# Mutating a minibinder against a nuclear transport factor 2 family protein

Our target is a nuclear transport factor 2 family protein from Pseudonocardiaceae.

Target sequence: MAKKRSRRSLWLFLGGFLLVVGGYWYLSDDSDPGTGQGGPTYSPVYWSNPKDAVLAVYQFTAHGDAGKACALFSPEGRTAFARNSGGGDCQQAVQRLHGQVTNRTSYASPGFPEGAVTIQGDRADVRSCQMRVEGGQRLGAFVLSRLPNGTWAISGHEAEPADCRTG

Starting binder: SEQMEEFWVSLFRKLAKKYPQYAVQFYELAYMIENPDVSDEEIEEKFLQLMYYLKQNEPELFAQMYQQMYDEYYDAMMYMANQ

In silico complex, binder last:
């Protein structure tokens, strides 16, 4: 049975934001610390599916945001990624990989065709050899774990063959 | 309405392309709007999370994005009002 969805509440919310709440924030003094708003406090690194966490790693790497990219890993995953990416710590690895990016927009927008993401219960694998990656180096295979709140975190990393032929 | 869905999906996809560092968040918003199984409340919460984060951590970028969203929304509303 097909459901028609009315999104009237959503359109009122979004329009209201632009006309009222956003306008208030926009008019705030840039030098003001910007406190006192009682709205909800959220973290924008919340991911609802495993591919979005991996996509964020590529995005932050493309733009040289090593701290943000590395914050997406558990400590164990961070260590494994760094080991598989030429050694050093995770931020050094991301900065090295960023330096090899030849097209930031393409690298920040990899594709996830069928087979790139495999989900089994609370574990997911995202394999770069099954992804469309352009403008930079493939980042290997990511292992993700589902957290108690239902979101995904990168908890491990496995190296892949550079040519993707022998893996 | 279909016009409002087309406007917001197109706007978020445009922002994702223009601001690659937040492409994941903007593409997710567009996807959620197009998915009838995603509630309005989920979309609203995700949007507010992103806007609040930008205001707190990227205030100059927030101002640029807000100006673009406002200008495009105004133009869309004026177009629809004249139909």
């Amino acid at each position: 049975m097909a459901k028609k969805r009315s999104r009237r509440s959503l359109w009122l919310f979004l329009g209201g934001f632009l006309l009222v709440v956003g306008g208030y924030w926009y008019l705030s003094d840039d030098s003001d610390p910007g406190t006192g708003q009682g709205g909800p406090t959220y973290s924008p690194v919340y991911w609802s599916n495993p591919k979005d966490a991996v996509l964020a790693v590529y995005q932050f790497t493309a733009h040289g945001d090593a701290g943000k990219a590395c914050a997406l890993f558990s400590p164990e995953g961070r260590t494994a990624f760094a080991r598989n990416s030429g050694g050093g710590d995770c931020q050094q690895a991301v900065q090295r990989l960023h330096g090899q990016v030849t097209n930031r927009t393409s690298y920040a927008s990899p594709g996830f065709p069928e087979g790139a993401v495999t989900i089994q219960g609370d574990r997911a694998d995202v394999r770069s050899c099954q992804m469309r990656v352009e403008g930079g180096q493939r980042l290997g295979a990511f292992v993700l774990s589902r957290l108690p709140n239902g979101t995904w975190a990168i908890s491990g990393h496995e190296a892949e063959p550079a040519d993707c032929r022998t893996g | 309405s279909e016009q409002m869905e087309e406007f917001w999906v197109s706007l978020f996809r445009k922002l994702a392309k223009k601001y690659p560092q937040y492409a994941v968040q903007f593409y997710e918003l567009a996807y959620m709007i197009e998915n009838p199984d995603v509630s309005d409340e989920e979309i609203e919460e995700k949007f507010l999370q992103l806007m609040y984060y930008l205001k707190q951590n990227e205030p100059e970028l927030f101002a640029q994005m807000y100006q673009q969203m406002y200008d495009e929304y105004y133009d869309a509303m004026m177009y629809m009002a004249n139909q």

Every structure here, and every verdict on whether a mutation helps, hurts or leaves binding alone, is computed rather than measured.

## Binder helices 2 to 4

We begin with glutamine in place of the binder's Ala23 and tyrosine in place of Phe62. The starting design has no reliably modelled position on the target, so neither old residue has known partners. Predicted affinity is essentially unchanged. The placement remains uncertain, and we keep the starting design.

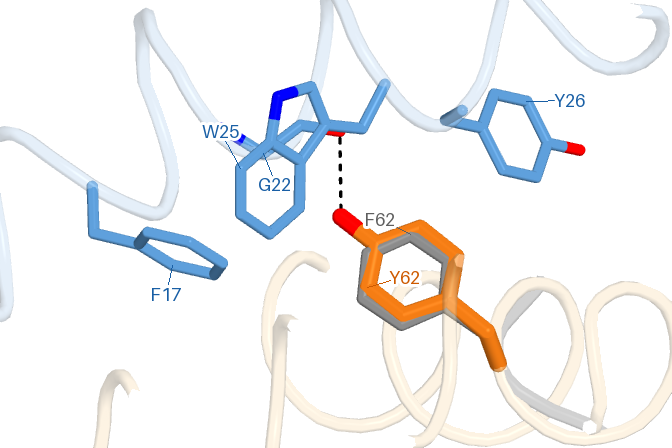
Tyrosine in place of binder Phe62 near target Phe17, Trp25 and Tyr26, with the old side chain overlaid in gray, the new one in orange and target residues in blue. Only one of the repeated predictions is pictured each time, with dashes for its possible hydrogen bonds; the discussion ignores those that don't recur across predictions.

Round two puts glutamine in place of Tyr52 and tyrosine in place of Lys55, helix 3 residues with no established contacts. The prediction is about level. Both new side chains rest against the target's Trp25, but that brings no clear advantage, and neither is kept.

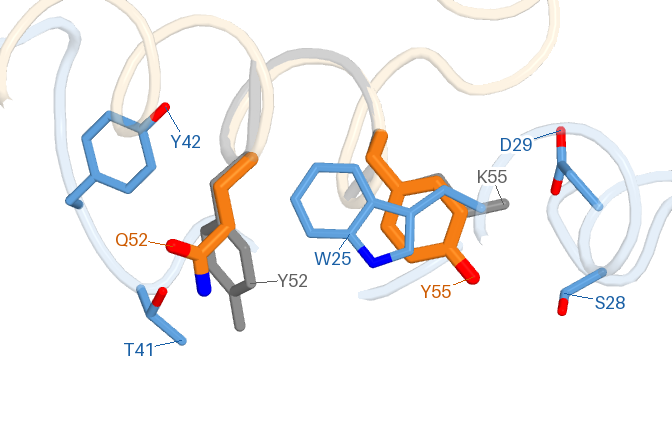
Tyrosine in place of binder Lys55 and glutamine in place of Tyr52, with target Trp25, Asp29 and Tyr42.

Next come leucine in place of the binder's loop residue Tyr22 and arginine in place of Gln49 in helix 3, again without known partners. Affinity is expected to stay much the same. The model still cannot settle on a complex.

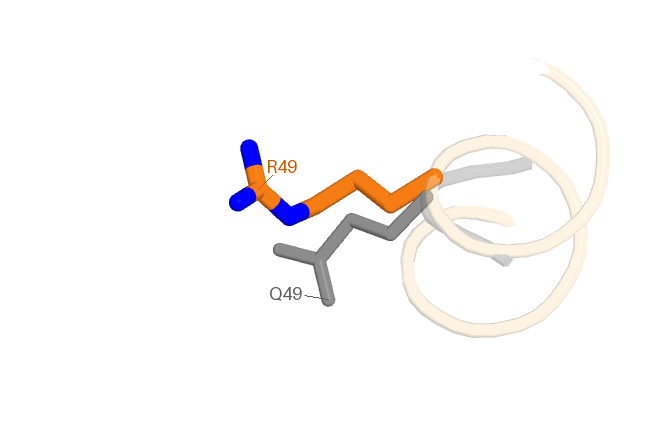
Arginine in place of binder Gln49, with no target residue close enough to draw.

Now take asparagine in place of Asp40, a helix 3 residue with no contacts we can yet assign. The prediction hardly moves. The mutation removes a charge while preserving shape, but the binder's position stays undefined, and we keep the aspartate.

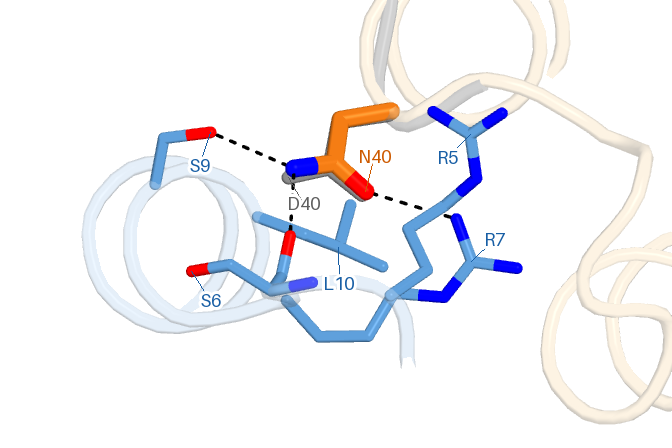
Asparagine in place of binder Asp40, near target Arg5, Arg7, Ser9 and Leu10.

What about glutamine in place of that same Asp40? This comes out behind in the prediction. Glutamine is one carbon longer than asparagine, but without a trustworthy complex we cannot say why that should matter.

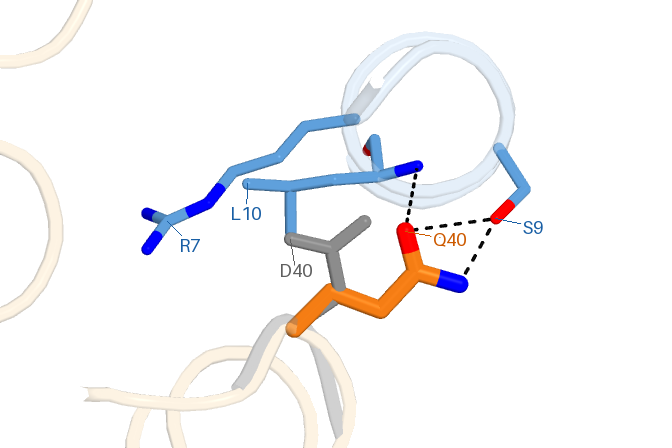
Glutamine in place of binder Asp40, near target Arg7, Ser9 and Leu10.

Round six combines arginine in place of Ile33, in helix 2, with three helix 3 mutations: alanine in place of Glu45, valine in place of Phe47 and threonine in place of Tyr52. None of the old residues has a defined partner. The set is expected to reduce affinity, and there are no dependable contacts to explain it.

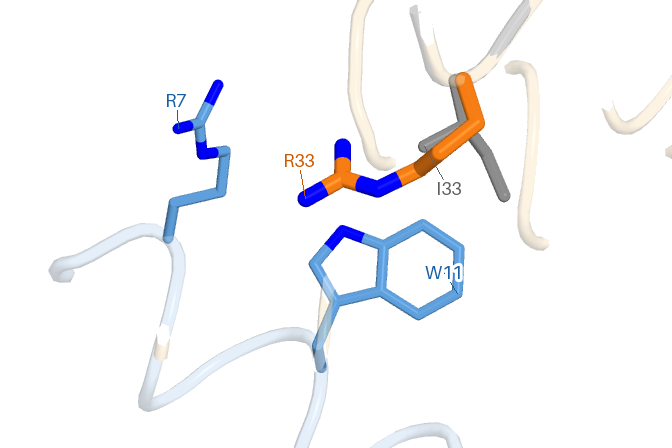
Arginine in place of binder Ile33, near target Arg7 and Trp11.

Then we have alanine in place of the loop residue Ser39 and aspartate in place of Phe47, both still without assigned contacts. The pair falls behind the starting design in the prediction. Trading an aromatic ring for a charge might disturb packing, but the complex is too uncertain to tell.

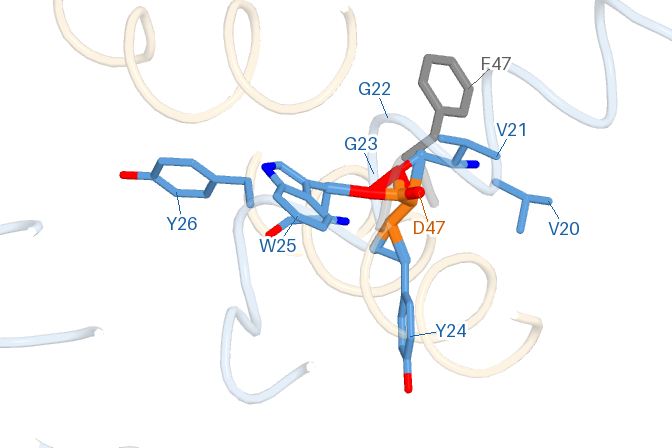
Aspartate in place of binder Phe47, near target Val21, Tyr24 and Trp25.

## Binder helices 1 and 4

Round eight puts glutamine in place of Lys18 in helix 1 and, in helix 4, glutamine in place of Glu60, methionine in place of Ala63 and leucine in place of Gln64. No partners are known for the originals. Together these are expected to enhance affinity, and all four carry forward as the best design so far.

We now have a credible modelled interface. The binder's Gln18 lies against target Leu55 and makes a backbone hydrogen bond with target Lys51. Its Gln60 meets the target's Val45 and Trp47, its Met63 the target's Tyr26 and Phe60, and its Leu64 the target's Trp47, Ala56 and Gln59. Added nonpolar surface plausibly suits these aromatic patches, though no single mutation can take the credit.

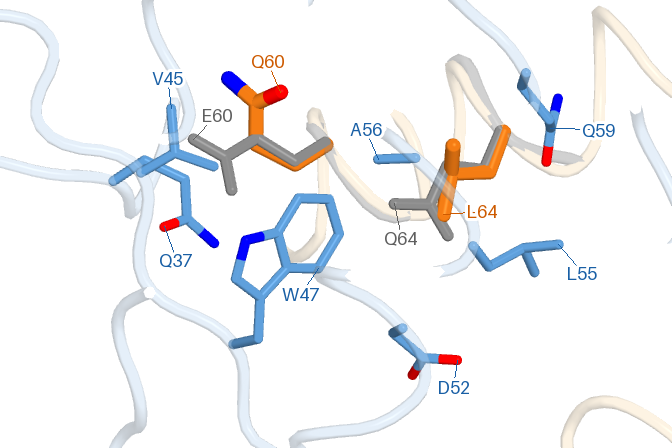
Leucine in place of binder Gln64 and glutamine in place of Glu60, with target Val45, Trp47, Ala56 and Gln59.

## Around the target's Arg7 and beyond

The next round brings glutamine in place of Glu5, tyrosine in place of Asp40, leucine in place of Glu44 and asparagine in place of Asp71. The binder's Glu5 touches target Trp11, while its Asp40 forms a salt bridge with target Arg7 and a hydrogen bond to the backbone of target Leu10. Its Glu44 hydrogen-bonds to target Ser9, and its Asp71 pairs with the target's His63 and Arg104.

Predicted affinity drops sharply, and the binder no longer has a definite placement. Removing four negative charges, two of them paired with arginines, is a likely cause, although we cannot separate their effects.

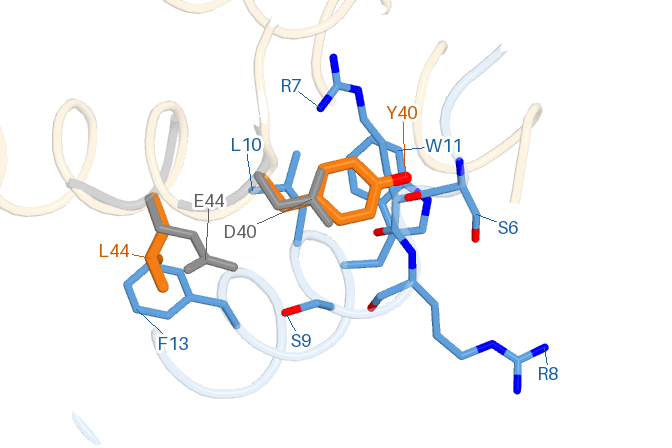
Tyrosine in place of binder Asp40 and leucine in place of Glu44, overlaid on the earlier complex near target Arg7, Ser9, Leu10 and Phe13.

Back on the best design so far, consider threonine in place of Ile33, serine in place of Asn35, valine in place of Phe47 and lysine in place of Leu64. The binder's Ile33 and Asn35 make backbone hydrogen bonds with target Arg7. Its Phe47 covers the target's Leu14 and Phe17, and its Leu64 sits by target Trp47.

This variant comes out far behind in the prediction, with no reliable complex. Shrinking one hydrophobic side chain and putting a charge at another contact may undermine two patches at once.

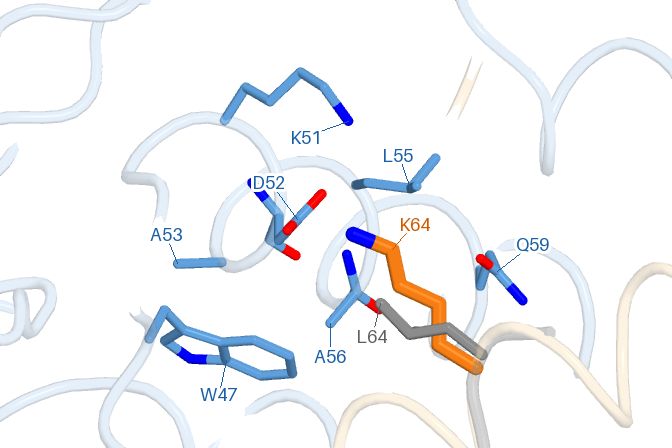
Lysine in place of binder Leu64, overlaid on the earlier complex near target Trp47, Ala56 and Gln59.

## Along binder helix 4

Here is a single mutation, methionine in place of Gln67, which leans on the target's His63. It is expected to enhance affinity greatly, and it joins the best design so far. The methionine keeps the target's His63 and also reaches its Gln59 and Phe60, while the binder's Asp71 picks up target Thr105. A flexible, nonpolar chain probably fits between these rings better than a polar amide does.

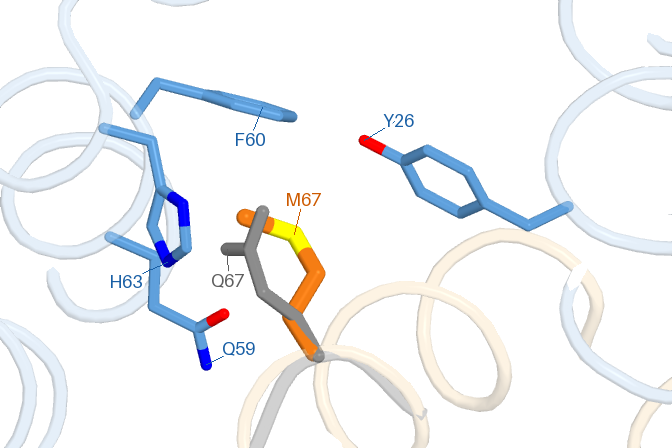
Methionine in place of binder Gln67, with target Tyr26, Gln59, Phe60 and His63.

Round twelve puts leucine in place of Tyr52, phenylalanine in place of Met67, methionine in place of Gln68 and valine in place of Asp75. The binder's Tyr52 has no consistent partner, its Met67 has the contacts we just saw, its Gln68 grazes the target's Gln59 and Ser109, and its Asp75 hydrogen-bonds to target Thr105. The prediction puts this set far behind.

The new leucine finds target Trp25, and the phenylalanine meets the target's Tyr26, Phe60 and His63. The methionine remains peripheral, and the valine loses the hydrogen bond. The binder's Asp71 gains a bond to target Thr105, but contacts with the target's Arg5, Trp11 and Pro110 disappear elsewhere. With so much changed, we cannot blame the phenylalanine in particular.

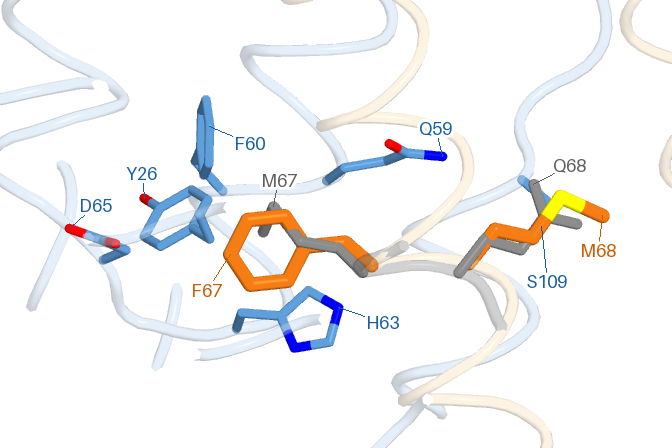
Phenylalanine in place of binder Met67 and methionine in place of Gln68, with target Tyr26, Phe60, His63 and Ser109.

Now for arginine in place of Leu64 and aspartate in place of Tyr73. The leucine nestles among the target's Trp47, Leu55, Ala56 and Gln59, and the tyrosine lies over the target's Gly15 and Leu18. The pair is expected to reduce affinity severely, and the modelled placement becomes unreliable. Burying charges against largely nonpolar surfaces is probably costly. That would fit the earlier lysine at binder position 64, though neither charge was tried alone.

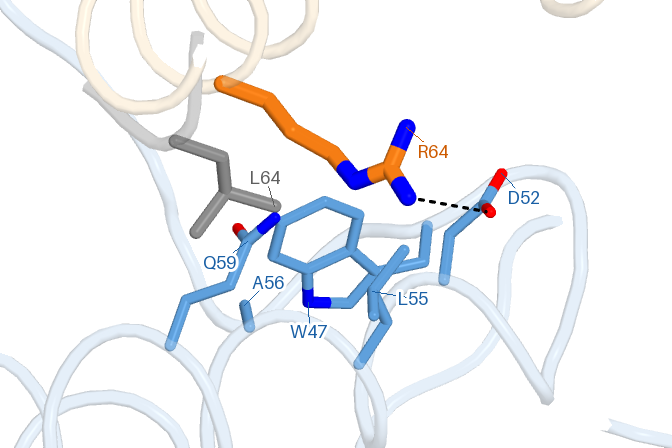
Arginine in place of binder Leu64, with target Trp47, Leu55, Ala56 and Gln59.

Take valine in place of Asp75 again, this time by itself, at the hydrogen bond to target Thr105. It comes out far behind in the prediction. Valine only brushes the threonine, and the backbone hydrogen bond between binder Leu64 and target Gln59 also goes. The target's hydroxyl seems to need a polar partner, and this mutation could account for much of round twelve's loss.

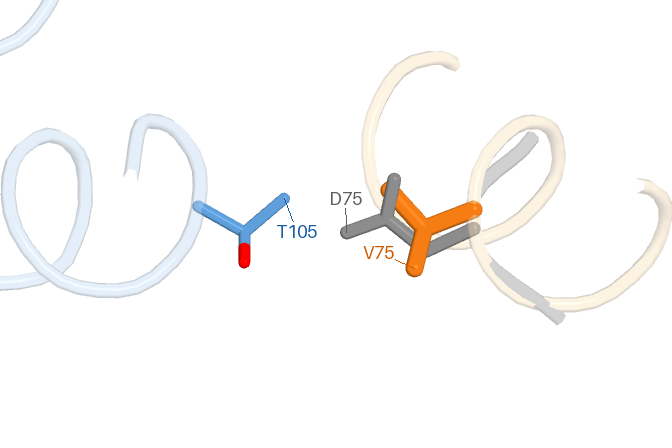
Valine in place of binder Asp75, beside target Thr105.

## Binder helices 1 and 3

We turn to leucine in place of Trp8 and phenylalanine in place of Lys55. The tryptophan touches the target's Trp11, Leu14 and Leu18, and the lysine lies along target Trp25. This pair comes out ahead in the prediction, and we keep both.

The leucine contacts target Leu10, while the phenylalanine only skims the target's Tyr24 and Trp25. The binder's Met4, Glu5 and Phe7 gain the target's Arg8, Arg7 and Trp11, respectively. Meanwhile, its Glu5 and Ile33 lose target Trp11, and its Tyr66 stops packing against target Gly22. A smaller side chain may let helix 1 settle differently, but the contacts do not clearly explain the gain.

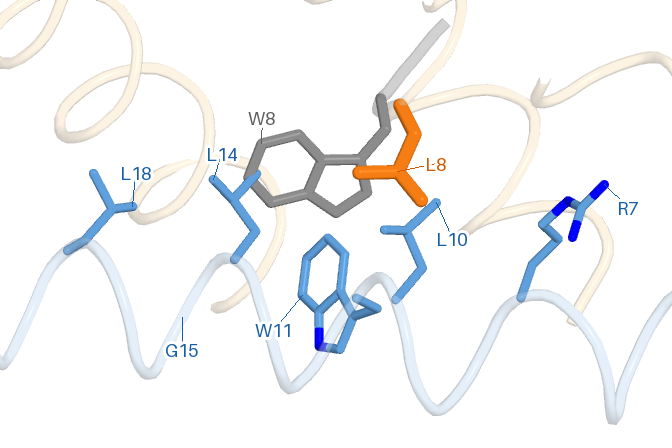
Leucine in place of binder Trp8, with target Leu10, Trp11, Leu14 and Leu18.

## The whole interface

The best design overall carries the mutations from rounds eight, eleven and fifteen. Its modelled interface is well defined, and its predicted affinity is far above the start's.

Final binder: SEQMEEFLVSLFRKLAKQYPQYAVQFYELAYMIENPDVSDEEIEEKFLQLMYYLFQNEPQLFMLMYMQMYDEYYDAMMYMANQ

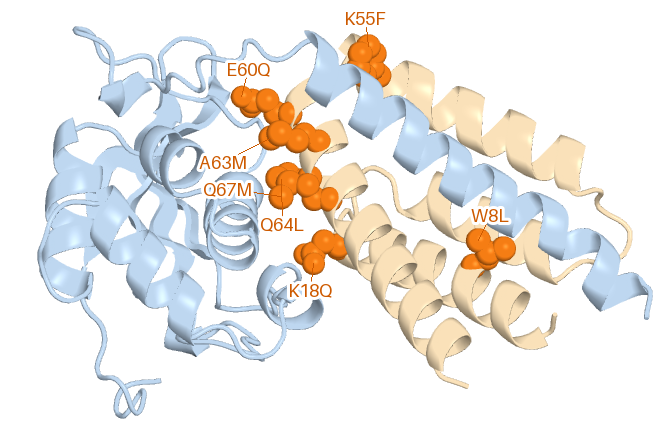
The whole final complex, with the target pale blue, the binder pale orange and the mutated side chains as orange spheres.

So what does this target want? The predictions favor nonpolar side chains at binder positions 63, 64 and 67, facing the target's Trp25, Trp47, Phe60 and His63, with the clearest evidence for methionine at 67. The binder's aromatic Phe47, Phe62, Tyr66 and Tyr73 cover the target's hydrophobic helix from Trp11 to Trp25. Leucine at binder position 8 and phenylalanine at 55 are favored as a pair.

The predictions also favor keeping polar anchors: binder Asp75 for target Thr105 and, on less direct evidence, binder Asp40 for target Arg7 and binder Asp71 for the target's His63 and Arg104. They argue against valine at binder position 75 and, from combined mutations only, against shrinking Phe47, placing charges at 64 or 73, or removing several interface acids at once.